The target is the bacterial small ribosomal subunit protein bS16: MAVRLRLTRTGKKKQPQYRIVAADARTPRDGRFLEILGWYQPRQEPSSFSIDLAKAESWIAKGATPSERVAKLLELARAQAAE

The starting design is a minibinder of 77 residues: SDELREELHDEAMIEVGMAFDVMRAEVRQLARRVGGGEAERFKRKAIKRLYEAEREIKKALREIDEELKRRLEAAEQ

Predicted structure:
Amino acid sequence: MAVRLRLTRTGKKKQPQYRIVAADARTPRDGRFLEILGWYQPRQEPSSFSIDLAKAESWIAKGATPSERVAKLLELARAQAAE
Amino acid sequence: SDELREELHDEAMIEVGMAFDVMRAEVRQLARRVGGGEAERFKRKAIKRLYEAEREIKKALREIDEELKRRLEAAEQ
Repeated sequence: MAVRLRLTRTGKKKQPQYRIVAADARTPRDGRFLEILGWYQPRQEPSSFSIDLAKAESWIAKGATPSERVAKLLELARAQAAE
Repeated sequence: SDELREELHDEAMIEVGMAFDVMRAEVRQLARRVGGGEAERFKRKAIKRLYEAEREIKKALREIDEELKRRLEAAEQ
């Protein structure tokens, strides 16, 4: 099973938000997922996010591949943790 | 469609937001590498200006989205 860490679009039409999830690479982007890792709110000013680094790193250690967007969020979260 | 318009708006907001988040992280990294009070002052000022710039760009994106929404509504009449 190839696992991806990716953003999925959820929320209501006028208040969309995104979840950061671990999901089987074969499932649709916005379909079933294995675990919720966090959230991203693009319409907040400034945009806001939260990601559980421990869960994300655990999945990566098992071979999960983050999407480009999740990789950026992970880099940001790791930088914040090192401060 | 209205659904496509909303997705495009969200995609643009994500790209802008993440780009500015990365830029601010790079400024913080630079200030940490240089160190000292002048670097801290530079960091604080640069980050403030980056938030202001992000706000202005997102405002422009909202204005574009509202214009497209008005055009779609007019076309439905």

The site on the target has an aromatic and aliphatic middle, including Tyr18, Tyr40, Pro42, Leu73 and Leu76, bordered by the basic residues Arg9, Lys13, Arg43 and Arg69. The binder's first helix lies across this surface, while its second meets the target loop carrying Glu45 and Pro46. All structures and binding outcomes here are computed predictions, with no affinity measurements behind them. Each trial alters the parent, meaning the best design so far, and is judged against it.

Trial 1 swaps the binder's His9, which rests against target Arg43, to Phe. Predicted binding is weaker, and the swap is dropped. Phe9 meets the same arginine, so the contacts do not explain the loss.

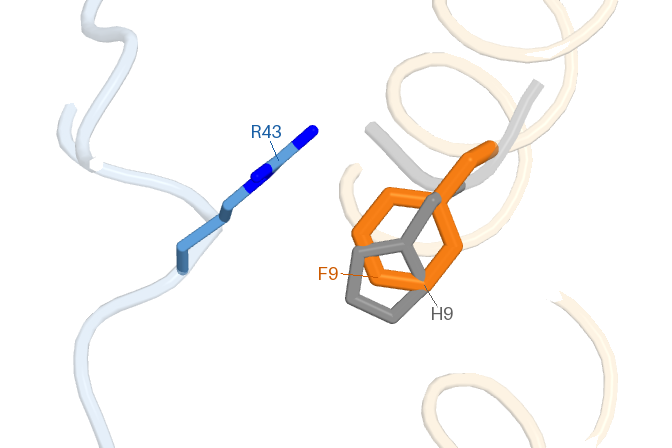
His9 to Phe beside target Arg43, with the old side chain in gray, the new one in orange and the target in blue. In every panel, a dashed line is a polar contact in that particular model; the discussion ignores those that don't recur across predictions.

Trial 2 combines Asp21 to Ile in the first helix with Arg62 to Lys in the second. Asp21 lies against target Leu76, and Arg62 forms a salt bridge with target Glu45. The design ranks better and becomes the parent. Ile21 settles against target Tyr40, Ser47, Ser48 and Phe49, while Lys62 has no lasting partner. The binder's backbone also gains hydrogen bonds to target Tyr40 and Ser47. A nonpolar side chain probably suits this aromatic patch better than a carboxylate, although neither swap is tested alone.

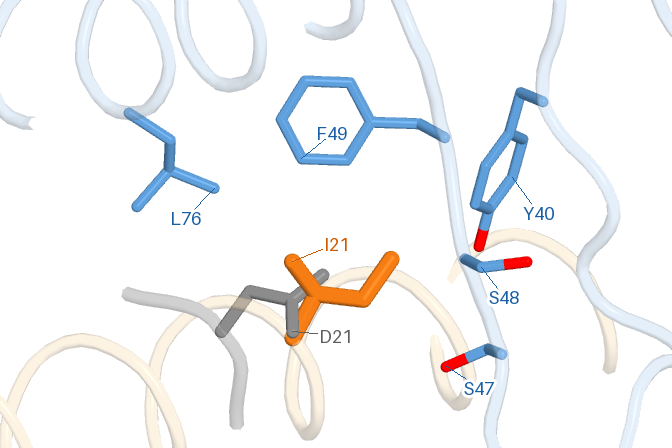
Asp21 to Ile, with target Tyr40, Ser47, Phe49 and Leu76.

In trial 3, the swaps are Glu6 to Asp and Met13 to Leu, at residues touching target Lys13 and Arg43, respectively. The pair is predicted to weaken binding and is discarded. Asp6 forms a salt bridge with Lys13, and Leu13 reaches target Pro16 and Pro42 as well as Arg43. However, the backbone of binder Gly17 loses its hydrogen bond to target Ser47, which may outweigh those gains.

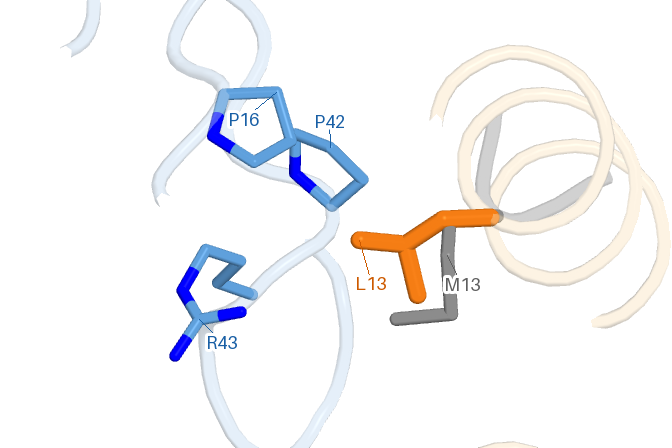
Met13 to Leu, with target Pro16, Pro42 and Arg43.

Trial 4 changes Asp10 to Glu and Phe20 to Glu. Asp10 forms salt bridges with target Arg9 and Arg43, whereas Phe20 only grazes target Ser47. This variant is expected to be a weaker binder, so the parent stands. Glu10 keeps Arg9 but trades Arg43 for target Arg29 and Tyr18, and Glu20 makes little contact. The Gly17 hydrogen bond is lost again. The longer acid at position 10 may fit less well, but the new charge at position 20 could also contribute.

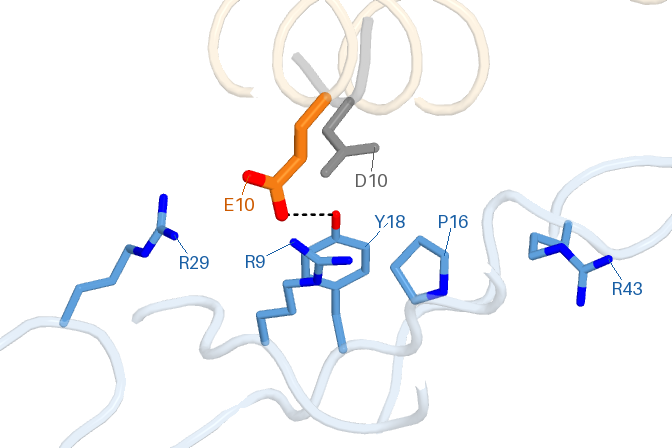
Asp10 to Glu, with target Arg9, Tyr18, Arg29 and Arg43.

Trial 5 pairs Glu11 to Leu with Arg32 to Glu. Both old residues form salt bridges, Glu11 with target Arg69 and Arg32 with target Glu83. The result ranks worse and is set aside. Leu11 hardly reaches Arg69, and Glu32 puts a negative charge beside Glu83. Lost attraction and added repulsion are both plausible causes.

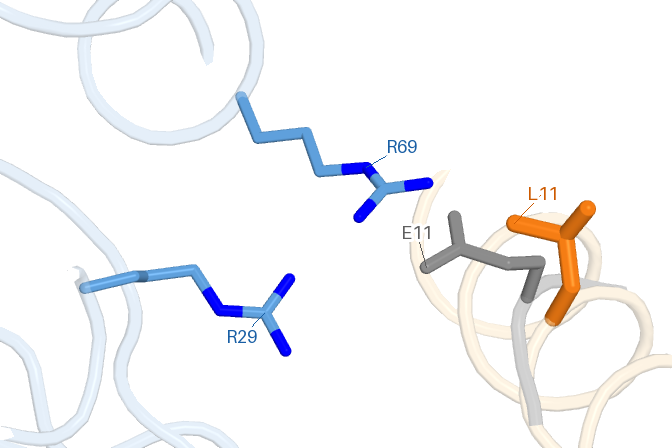
Glu11 to Leu, with target Arg29 and Arg69.

Trial 6 makes the swaps Ile14 to Val and Val22 to Ile. Ile14 sits among target Tyr18, Tyr40 and Arg69, and Val22 brushes target Leu76. Predicted binding is about the same, and the parent is retained. Val14 keeps its neighbors and adds target Pro42, while Ile22 leans on target Lys72. These small changes in size appear to be tolerated together.

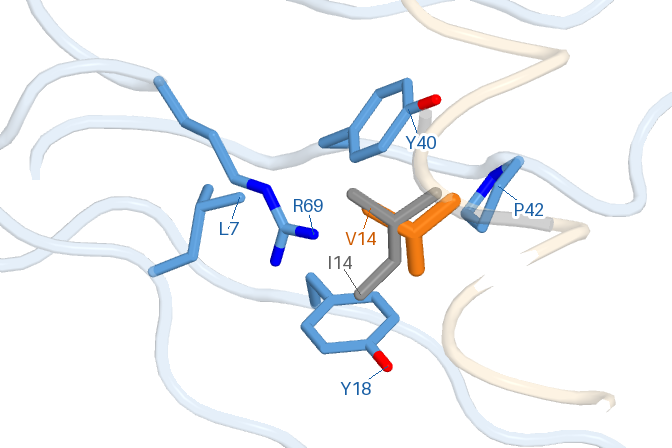
Ile14 to Val, with target Tyr18, Tyr40, Pro42 and Arg69.

Trial 7 swaps Ile21, which contacts target Tyr40, Ser47, Ser48 and Phe49, to Leu. The design is predicted to bind more tightly and is the new parent. Leu21 touches the same residues except Ser48, so added contacts cannot explain the gain. Leucine branches farther from the backbone and generally suits a helix better than isoleucine, and either its shape or that preference may help.

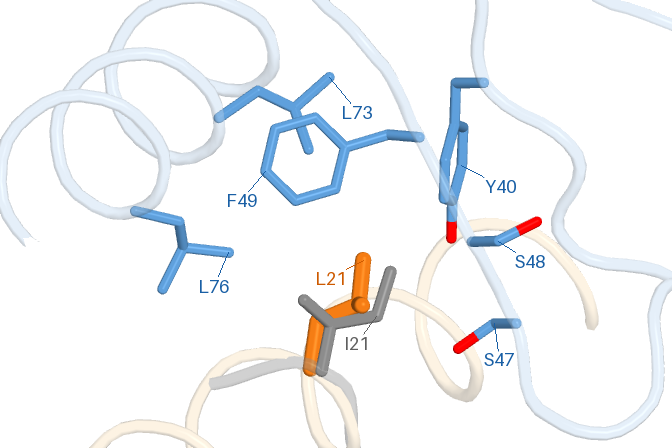
Ile21 to Leu, with target Tyr40, Ser47, Ser48 and Phe49.

In trial 8, the swap is Gly17 to Phe, at the point where the binder's backbone hydrogen bonds to target Ser47. Predicted binding is far weaker, and glycine stays. The ring contacts target Tyr40, Pro42, Ser47, Ser48 and Phe49, but the bond to Ser47 disappears, as do the backbone bonds from binder Ile14 and Met18 to Tyr40. So bulky a side chain probably props the helix away from the target, despite touching more of it.

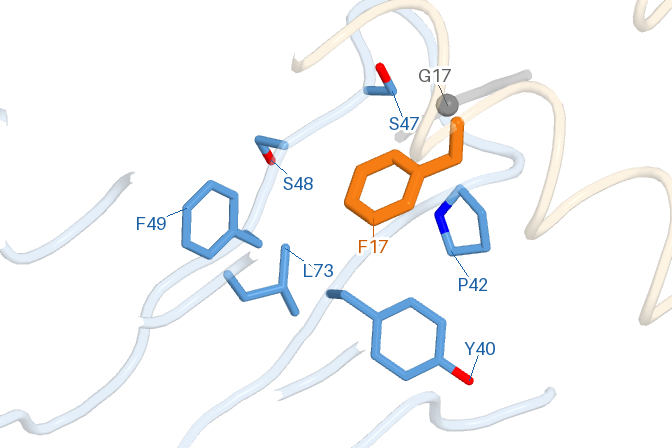
Gly17 to Phe, with target Tyr40, Pro42, Ser47 and Phe49.

Trial 9 changes Tyr51 to Leu where the second helix rests on target Pro46. The ranking is essentially unchanged, and the swap is not kept. Leu51 also rests on the proline, suggesting that this contact does not need an aromatic ring.

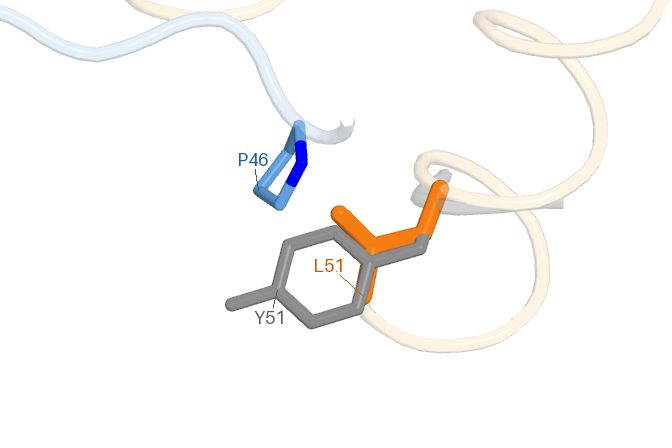
Tyr51 to Leu, with target Pro46.

Trial 10 combines Glu6 to Asp with Ile14 to Gln. Glu6 pairs with target Lys13, and Ile14 contacts target Tyr18, Tyr40 and Arg69. The variant ranks about level with the parent, which remains in place. Asp6 switches to target Arg9, while Gln14 preserves the old packing and adds a hydrogen bond to Arg69. Position 14 seems able to accept a neutral polar side chain.

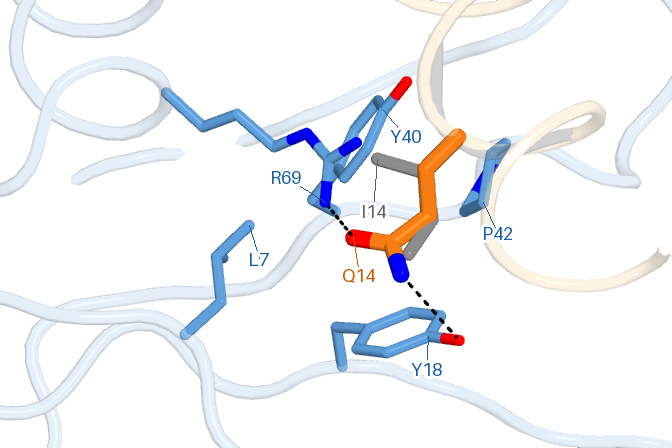
Ile14 to Gln, with target Tyr18, Tyr40 and Arg69.

Trial 11 swaps Leu21 to Glu and Lys62 to Arg. Leu21 lies against target Tyr40, Ser47 and Phe49, while Lys62 makes no persistent contact. The design is predicted to bind much more weakly and is rejected. Arg62 regains the salt bridge with target Glu45, but Glu21 leaves the aromatic patch and touches target Leu76, as Asp21 did. Losing nonpolar cover over that patch is the likelier cause, though the swaps are not separated.

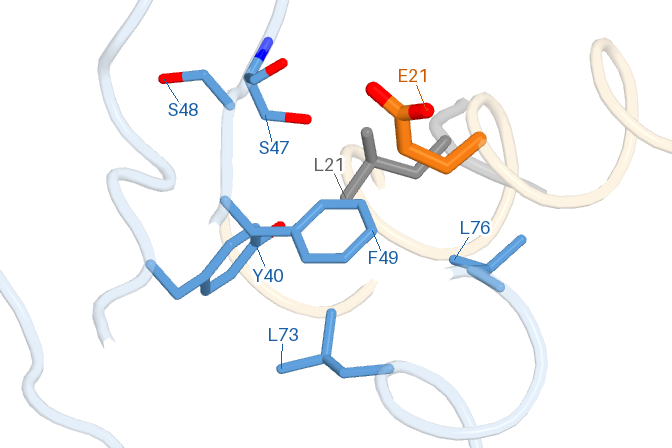
Leu21 to Glu, with target Tyr40, Ser47, Phe49 and Leu76.

Trial 12 changes Asp10 to Asn and Glu15 to Ala. Asp10 bridges to target Arg9 and Arg43, and Glu15 to target Arg69. Together the swaps are predicted to weaken binding, and neither is carried forward. Both new side chains make only glancing contact. Binder Glu11 picks up target Arg29, but this apparently does not repay the lost charge pairing.

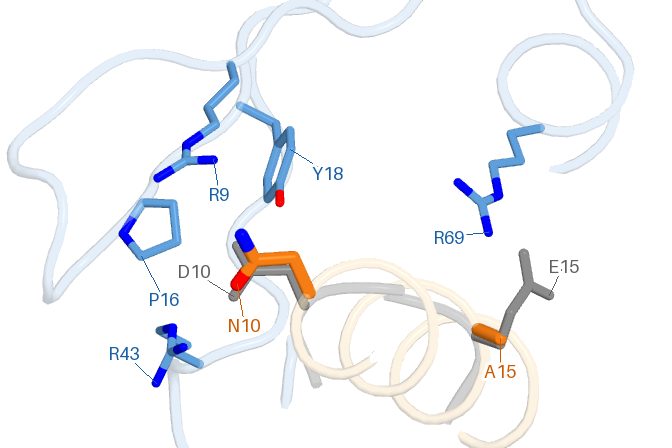
Asp10 to Asn and Glu15 to Ala, with target Arg9, Arg43 and Arg69.

In trial 13, Gly17 to Ala accompanies Met18 to Leu. Gly17 makes its backbone bond to target Ser47, and Met18 lies along target Tyr40, Arg69 and Leu73. Predicted binding hardly changes, so the parent is kept. Ala17 touches target Pro42 and loses the Ser47 bond. Leu18 contacts target Arg69, Lys72 and Leu73 while retaining the backbone bond to Tyr40. A methyl group at position 17 seems to permit a close approach that a phenyl ring prevents.

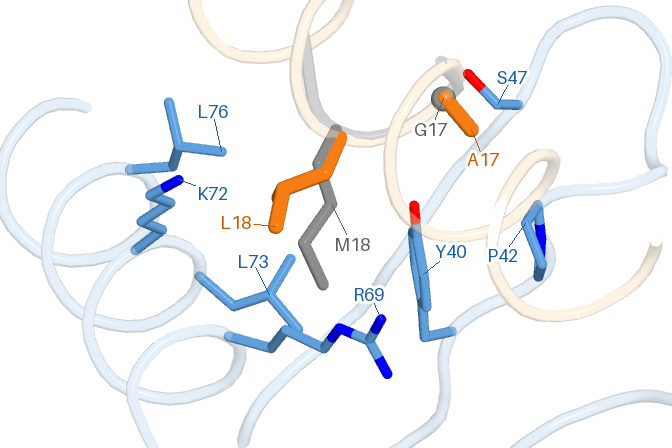
Gly17 to Ala and Met18 to Leu, with target Tyr40, Pro42, Ser47, Arg69, Lys72 and Leu73.

Trial 14 swaps Asp10, the partner of target Arg9 and Arg43, to Trp. The variant ranks worse and is dropped. Trp10 lies against target Pro16, Pro42 and Arg43, but the salt bridges and the Gly17 hydrogen bond are gone. Taken with the Glu and Asn variants, this suggests that the position favors a side chain both short and negatively charged.

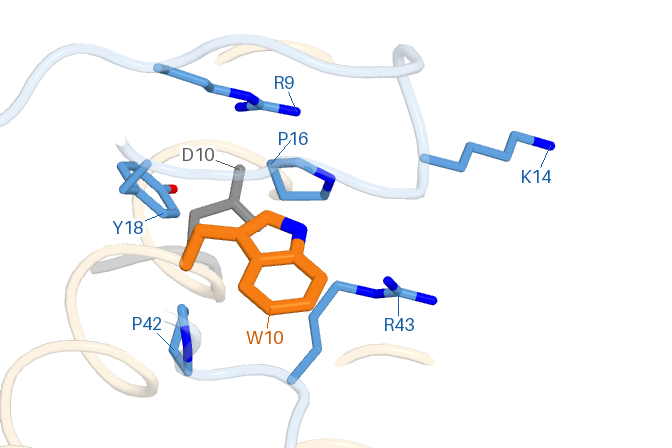
Asp10 to Trp, with target Arg9, Pro16, Pro42 and Arg43.

Trial 15 changes Ile14 to Glu amid its target neighbors Tyr18, Tyr40 and Arg69. The result is expected to be a far weaker binder, and isoleucine stays. Glu14 gains a hydrogen bond to Tyr18 and a salt bridge with Arg69 but no longer packs against Tyr40. Since the Val and Gln variants hold their ground, the likely penalty is the cost of partly burying a charge, which a salt bridge need not recover.

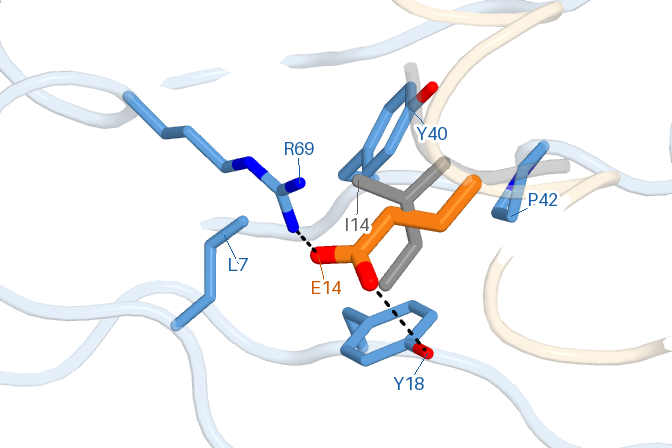
Ile14 to Glu, with target Tyr18, Tyr40 and Arg69.

Trial 16 combines Tyr51 to Asn with Lys62 to Arg. Tyr51 rests on target Pro46, and Lys62 lacks a stable partner. Predicted binding is stronger, making this design the parent. Asn51 keeps the proline contact, Arg62 forms a salt bridge with target Glu45, and binder Lys58 now lies against that glutamate too. A better hold on this loop may explain the gain, but neither swap can be credited alone.

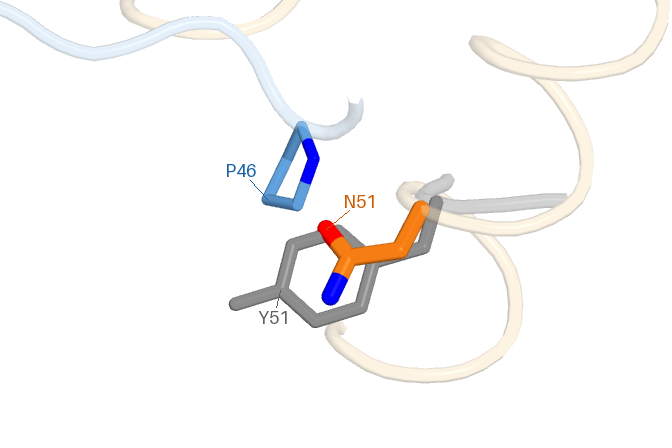
Tyr51 to Asn, with target Pro46.

Trial 17 makes the swaps Glu15 to Tyr and Ala25 to Tyr. Glu15 pairs with target Arg69, and Ala25 just reaches target Leu76. The design ranks worse and is not adopted. Tyr25 contacts target Leu76 and Ala79, but binder Leu21 loses its contact with Leu76, and Tyr15 finds no lasting partner. The new packing probably fails to offset these losses.

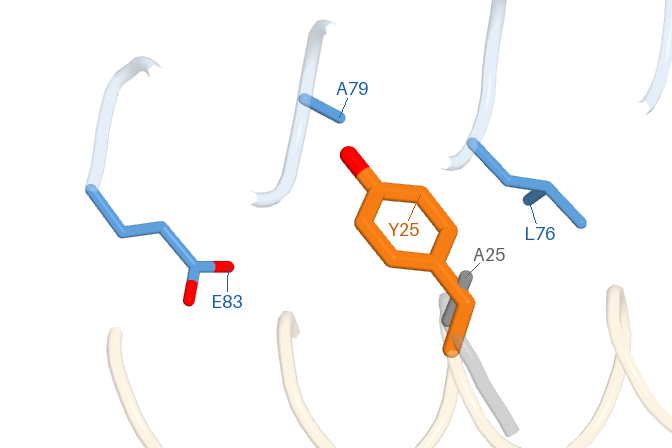
Ala25 to Tyr, with target Leu76, Ala79 and Glu83.

The best design overall is the one from trial 16: SDELREELHDEAMIEVGMAFLVMRAEVRQLARRVGGGEAERFKRKAIKRLNEAEREIKKALREIDEELKRRLEAAEQ

It differs from the start by Asp21 to Leu and Tyr51 to Asn, with position 62 back at Arg. It ranks far better than the starting design, and its interface is predicted with confidence.

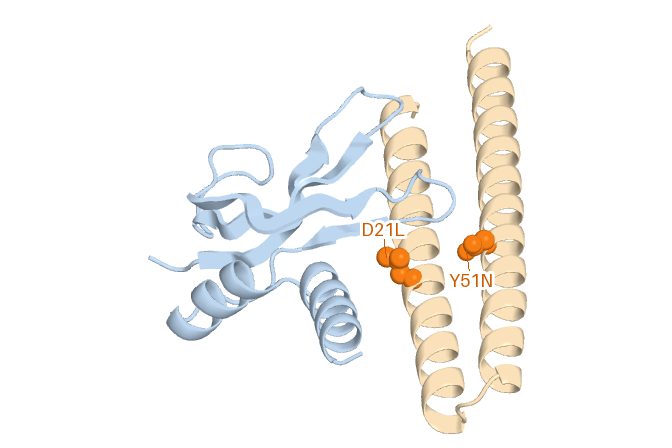
The final complex, with the target in pale blue, the binder in pale orange and the side chains that differ from the start as orange spheres.

For this target, the predictions favor a helix with an uncharged center that lies close against target Tyr40 and Ser47. Binder position 21 should be nonpolar, with Leu the best of those tried, to cover target Tyr40 and Phe49. Position 17 should be small, either Gly or perhaps Ala, and position 18 suits Met or apparently Leu. Position 14 needs a neutral side chain that packs against the target's tyrosines, such as Ile, with Val and Gln tolerated in paired swaps.

Around that center, the predictions favor complementary charges: binder Asp10 for target Arg9 and Arg43, binder Glu11 and Glu15 for target Arg69, and binder Arg62 for target Glu45, although only Asp10 is tested alone. Binder position 51 keeps its contact with target Pro46 through quite different side chains. The features to avoid are acids at positions 14 and 21, bulk at position 17, and extra packing gained at the expense of salt bridges or backbone hydrogen bonds.